# A nanobody against a Neisseria CinA domain protein

The starting design was a 120-residue nanobody that laid its CDR3 loop along a strand of a CinA C-terminal domain-containing protein from Neisseria. All structures and binding changes were computed, and none was confirmed by measurement.

Target: MGVLPETLLEHGAVSRQTVYEMARGAKAVAQADYAVGISGIAGPGGGSESKPVGTVWFGFAFPGGSCEEIRRFDGNRESVRAQAVAFALERLAGLVENGGDAV

Starting design: QVQLQESGGGLVQPGGSLRLSCAASGSLSSKYIMGWYRQTPGNQRELVATISSGGTIDYADSLKGRFTISRENAENTVYLQMNSLKPEDTAIYYCKYAMRSSANSIIMYWGQGTQVTVSS

Folding the sequences together gives this model.
């Protein structure tokens, strides 16, 4: 997984730093060309005012570097999870179409 | 690690047909998305078609009706049937394989590409 215990303690599982580490770790371990780490609150519980239900962080790792994005999705747990995966795959495809650079 | 081998490219006259194959090997998943992208010199790779392990298919709008993606029941090989080929279809065609590496991570691999040239 590649997420440091310190990151989970300081930032929590649903955070920019956590998904950054997830993506980097996944790409390195699998020797993949691209990777995305996904961490979010699909519900029905687990949300807060700062991270309401539907909040999902994405970390992307690619040949030229990395980037992180946050989104909030409506719907039940299954719908939030499905939307998060769809977004991740669309965003990965977009990175390839732009030559793999987030800039 | 996943390895992808594309085949089936070549030279064809306008109006002709080609069938591309992509065979995946290595540490495969039962849940994946495979597909085809293409790239012309000086341009970005563009989506052609994708197919999921569950059978969901997606096509680039501009290519609908001429190109068909399919897979073997064994699920390690996908095909792209290209009909009514035009010079504009000349490109390197790349296979993509995406799968989960964990519950929270998706990884993606690319093949080396196969050249398709449509010229009289």
């Amino acid at each position: 997984m590649g997420v440091l215990p310190e990151t989970l303690l300081e930032h929590g599982a649903v955070s920019r730093q956590t998904v950054y580490e997830m993506a980097r770790g996944a790409k390195a371990v699998a020797q993949a060309d691209y990777a995305v780490g996904i961490s979010g609150i699909a519900g029905p519980g687990g949300g807060s005012e700062s991270k309401p239900v539907g909040t999902v962080w994405f970390g992307f790792a690619f040949p030229g570097g990395s980037c992180e994005e946050i989104r909030r999705f409506d719907g039940n747990r299954e719908s939030v999870r499905a939307q998060a995966v769809a977004f991740a795959l669309e965003r990965l495809a977009g990175l390839v179409e732009n030559g793999g650079d987030a800039v | 690690q996943v390895q992808l081998q594309e085949s089936g490219g070549g030279l064809v006259q306008p109006g002709g047909s080609l069938r591309l194959s992509c065979a995946a090997s290595g540490s495969l998943s039962s849940k994946y998305i495979m597909g085809w992208y293409r790239q012309t010199p000086g341009n970005q790779r563009e989506l052609v078609a994708t197919i999921s392990s569950g059978g969901t298919i997606d096509y680039a709008d501009s290519l609908k009706g001429r190109f068909t993606i399919s897979r073997e029941n064994a699920e390690n090989t996908v095909y792209l049937q290209m009909n009514s080929l035009k010079p504009e279809d000349t490109a390197i065609y790349y296979c993509k394989y995406a799968m989960r590496s964990s519950a929270n991570s998706i990884i993606m691999y690319w093949g080396q590409g196969t050249q398709v040239t449509v010229s009289s």

Numbering runs sequentially along each chain, without an antibody scheme. Binder N104, I106, M108 and W110 made backbone hydrogen bonds along the target strand from I38 to D33. On one side, binder I106 and M108 reached target helix residues L89 and L92. On the other, binder I107 sat among target A26, A30, A32 and A35.

Each candidate carried swaps in the parent sequence, the best nanobody up to that point.

## The paired strand

The first candidate swapped S to T at position 102, beside target M1, and I to P at 106, which had bonded to target V36. It was predicted to be a far worse binder, with no reliable pose. Proline lacks a backbone NH and probably disrupted strand pairing.

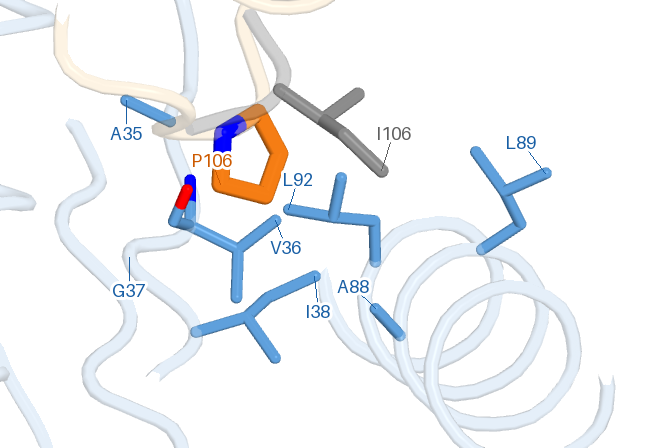
I to P at 106 on the parent's pose near target V36 and L89, with the old side chain gray, the new orange and target residues blue. Throughout, dashed lines are the polar contacts of just the one model drawn; the text counts only contacts that most of the models share.

Next came S to D at 105, which had grazed target M22 and A26, and I to S at 107, among the target alanines. Predicted affinity fell sharply, and no clear pose emerged. Both polar groups were plausibly costly to bury against nonpolar surface.

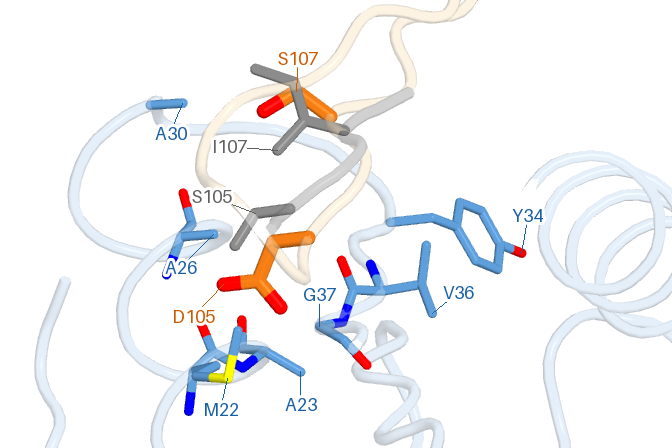
S to D at 105 and I to S at 107, overlaid on the parent's pose near target M22, A26 and A30.

Another candidate paired A to E at 98, previously without steady contact, with N to V at 104, which had bonded to target I38. It was expected to bind less avidly and could not be placed reliably. A charge near the target's nonpolar helix or branching at 104 could have been responsible.

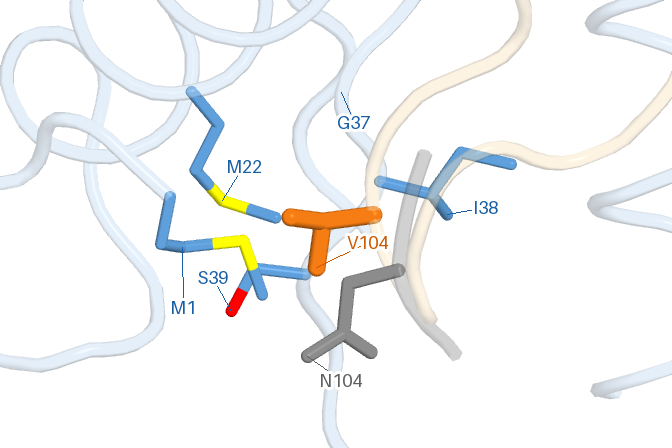
N to V at 104 on the parent's pose, near target M22 and I38.

## The flanking helices

The starting design then received I to L at 33, A to M at 98 and S to Y at 105. Binder I33 had brushed target L89, A98 had lacked a partner, and S105 had skimmed the patch around target M22. This candidate was predicted to bind more tightly and became the parent sequence. Binder M98 reached target L89, Y105 covered target M1, M22 and A26, and L33 made no lasting contact. Binder N104 gained a hydrogen bond to target I38, while I107 lost target A32. Added nonpolar burial was the likely benefit.

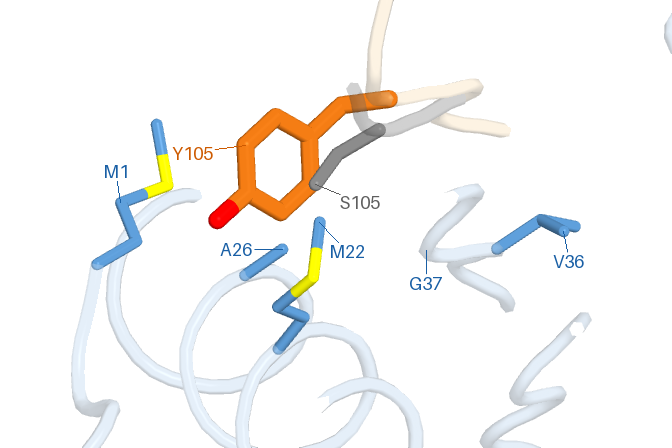
S to Y at 105 beside target M1, M22 and A26.

K to D at 31, a position without steady contact, accompanied I to L at 107, which had rested on target A26 and A30. The result was a better binder in the predictions, and both swaps were kept. Binder D31 stayed free, while L107 also reached target A32 and A35, suggesting that leucine's shape suited this patch.

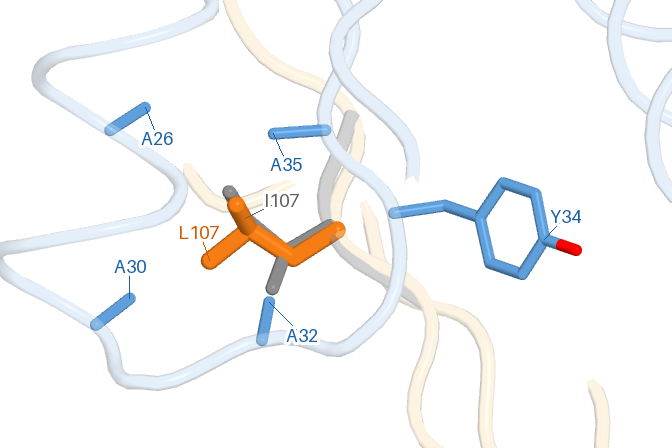
I to L at 107 among target A26, A30, A32 and A35.

M to V at 98 and Y to M at 105 replaced the residues covering target L89 and the M22 patch. Computed affinity stayed about level, so the parent sequence was retained. Valine only grazed target L89, methionine held the patch except for M1, and binder Q44 lost a hydrogen bond to target N98. Another large nonpolar residue apparently served at 105.

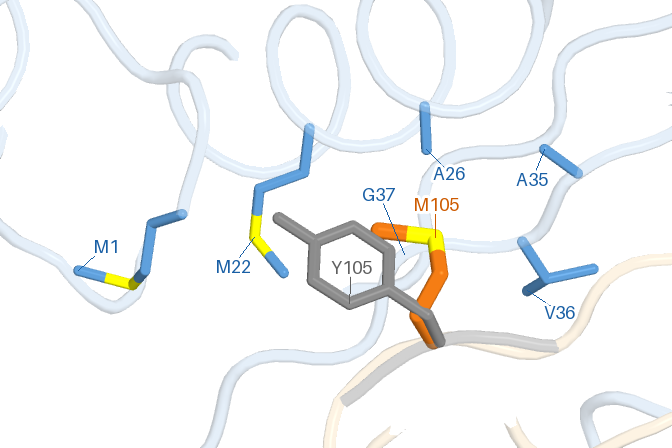
Y to M at 105 near target M22, A26 and G37.

## Along CDR3

One candidate combined R to Q at 100, I to N at 106 and Y to L at 109. The old residues had respectively brushed target V85, pressed against V36 and L89, and hydrogen-bonded to the A30 backbone. Modelled binding was much weaker, with no dependable pose. Burying an amide or losing the tyrosine's bond could each explain this.

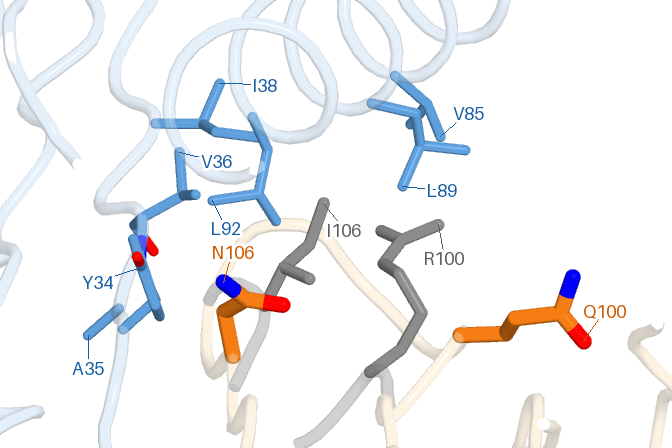
I to N at 106 and R to Q at 100 on the parent's pose, near target V36, V85 and L89.

N to D at 104 and Y to H at 105 altered the partners of target I38 and M22. The candidate was predicted to bind far less tightly, and its placement was unresolved. Aspartate's side chain cannot donate a hydrogen bond, and histidine offers less nonpolar surface, so both may have contributed.

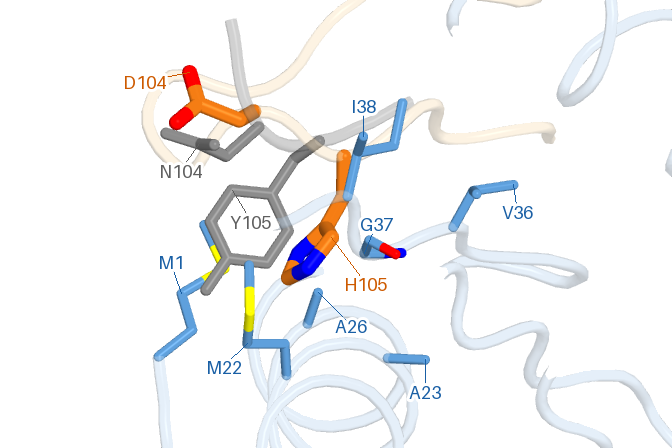
N to D at 104 and Y to H at 105 on the parent's pose, near target M22 and I38.

Y to S at 105 and L to F at 107 changed the residues on the target's M22 and alanine patches. This was computed to be a far worse binder. It adopted a different pose, with binder S105 bonding to target E69 and F107 against target F62, C67 and L95, among others. The ring was perhaps too bulky for the original site.

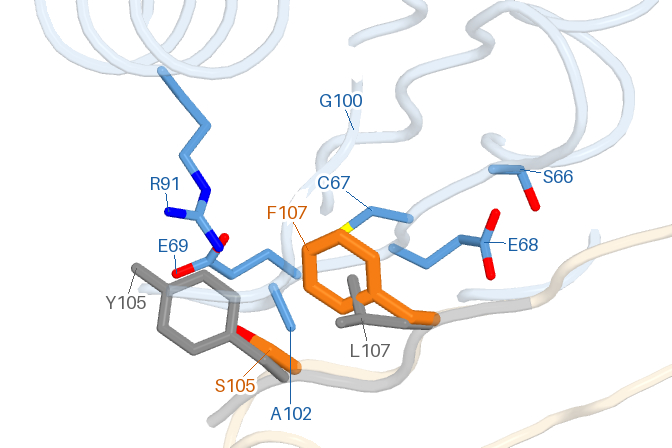
Y to S at 105 and L to F at 107, with the parent laid onto the new pose near target C67 and E69.

R to Y at 100, near target V85, came with N to S at 104, the partner of target I38. Predicted affinity was essentially unchanged, and neither swap was kept. Binder Y100 only skimmed target V85 and L89. Serine lost the side-chain hydrogen bond but preserved backbone pairing, which seemed to matter more.

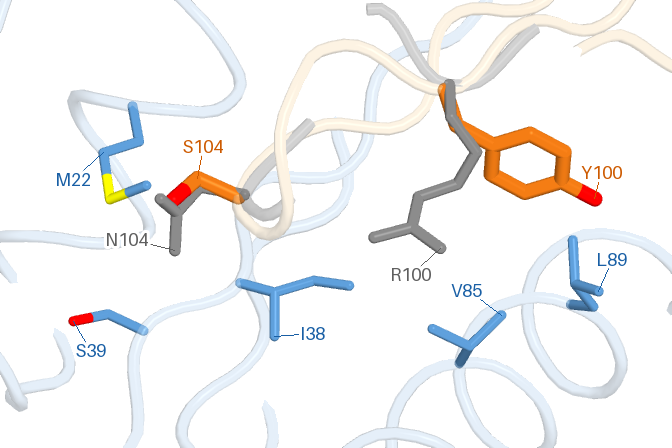
R to Y at 100 and N to S at 104 near target I38, V85 and L89.

I to R at 106 and Y to K at 109 replaced residues lying against target V36 and A32, respectively. The nanobody was expected to bind far less avidly and found no convincing pose. Arginine's charge was probably a poor match for the nonpolar surroundings.

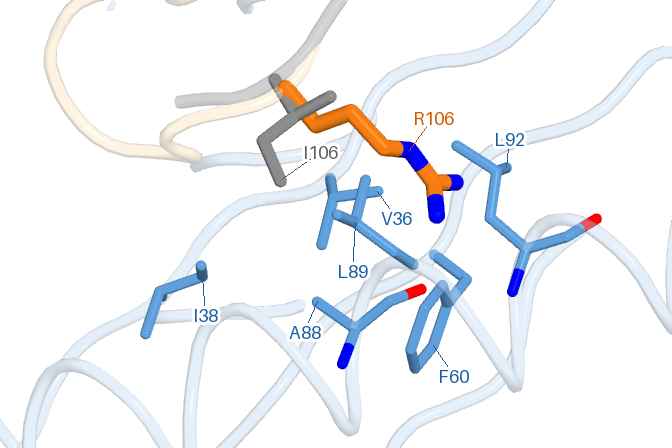
I to R at 106 on the parent's pose, among target V36, L89 and L92.

L to Y at 107, on the target alanines, was paired with Y to F at 109, which had bonded to target A30. Predicted binding was much looser, without a settled pose. Crowding at 107 and the missing hydroxyl at 109 were both plausible causes.

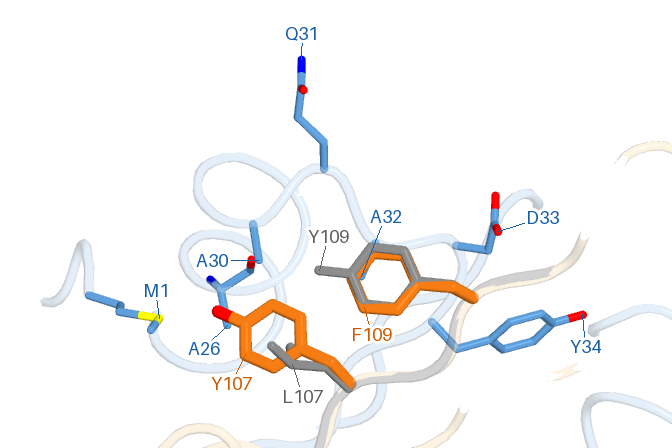
L to Y at 107 and Y to F at 109 on the parent's pose, near target A26, A30 and Q31.

## CDR1 together with CDR3

D to I at 31, M to G at 98 and Y to S at 105 changed a free residue and the partners of target L89 and M22. The candidate was a far worse binder by prediction and lacked a trustworthy pose. Shrinking both contacting side chains probably gave up useful packing, and glycine may have loosened the loop.

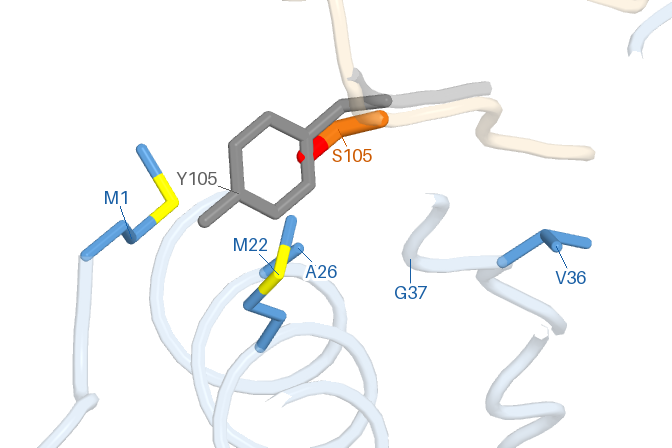
Y to S at 105 near target M1, M22 and A26.

L to I at 33 and S to A at 101 involved residues with no steady target contact. Predicted affinity rose, and this became the parent sequence. Binder I33 lightly touched target L89 and A101 stayed free, so the contacts did little to explain the gain.

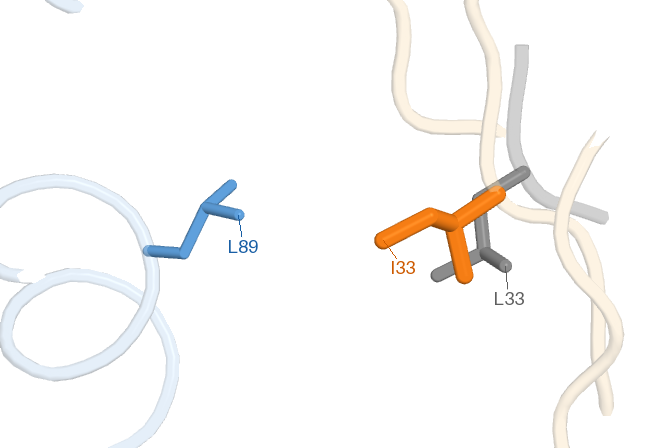
L to I at 33 beside target L89.

I to Y at 33 and R to I at 100, which had grazed target L89 and V85, joined Y to D at 105 on the target's M22 patch. Expected binding weakened greatly, leaving no clear pose. Aspartate on that nonpolar patch was again a suspect.

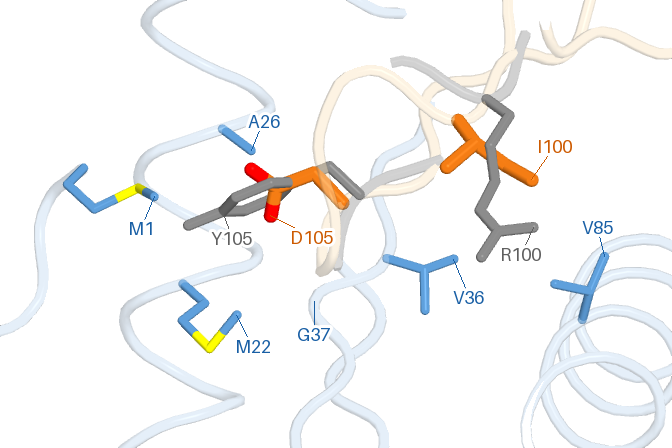
Y to D at 105 and R to I at 100 near target M22, A26 and V85.

## Around the alanine patch

L to I at 107 and Y to D at 109 changed two neighbors of target A30 and A32. The candidate was predicted to bind far less tightly and had no reliable placement. Since isoleucine had served at 107 earlier, aspartate was the likelier cause.

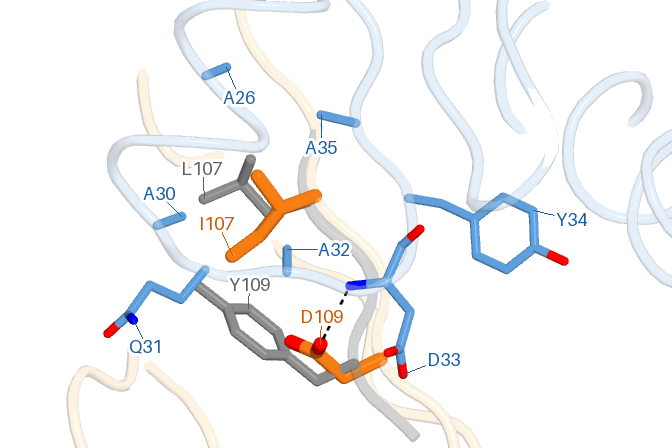
L to I at 107 and Y to D at 109 near target A30, Q31 and A32.

Y to W at 105, over target M22, came with Y to L at 109, the hydrogen-bond partner of target A30. The modelled binder was far worse, and its pose was undetermined. Tryptophan may have been too large, or losing the tyrosine at 109 may have sufficed.

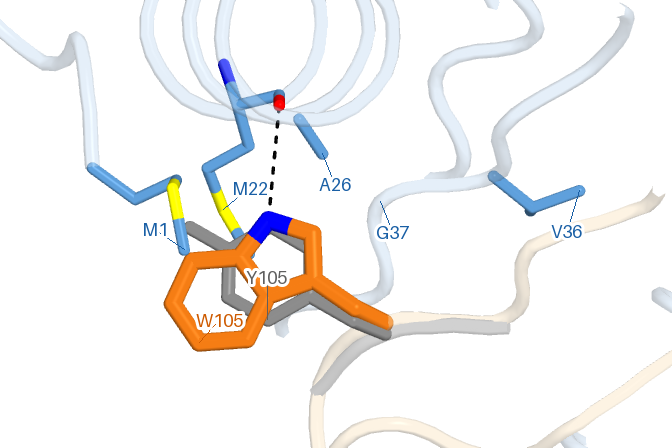
Y to W at 105 near target M1, M22 and A26.

## The whole interface

The best design carried K to D at 31, A to M at 98, S to A at 101, S to Y at 105 and I to L at 107, with position 33 back at isoleucine. It was predicted to bind far better than the start, with moderate confidence in its interface.

Final design: QVQLQESGGGLVQPGGSLRLSCAASGSLSSDYIMGWYRQTPGNQRELVATISSGGTIDYADSLKGRFTISRENAENTVYLQMNSLKPEDTAIYYCKYMMRASANYILMYWGQGTQVTVSS

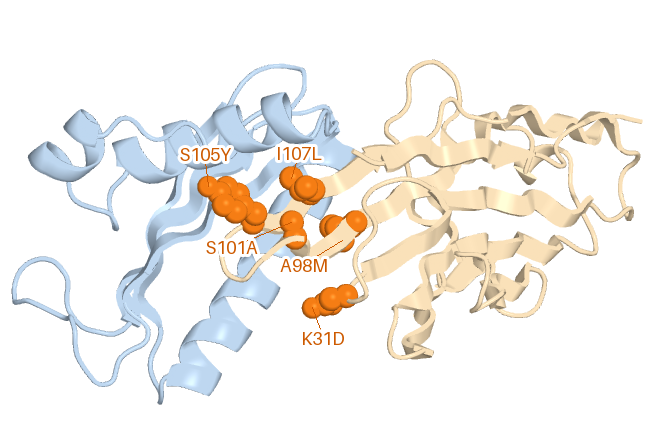
The final complex, with the target pale blue, the binder pale orange and side chains that differ from the start as orange spheres.

The predictions favored a binder whose positions 104 to 110 paired with the target strand, with nonpolar side chains on both flanks. They accepted asparagine or serine at 104 and tyrosine or methionine at 105. They preferred isoleucine at 106, leucine at 107 and a hydrogen-bonding tyrosine at 109, while methionine at 98 added packing that seemed dispensable. Binder M108 and W110 covered target Y34 and V96 but were never varied.

Because swaps always came in groups, these preferences remained inferences. The predictions disfavored candidates with charge at 104 to 106, proline or polar residues at 106, serine or aromatic rings at 107, or any tested replacement of the tyrosine at 109.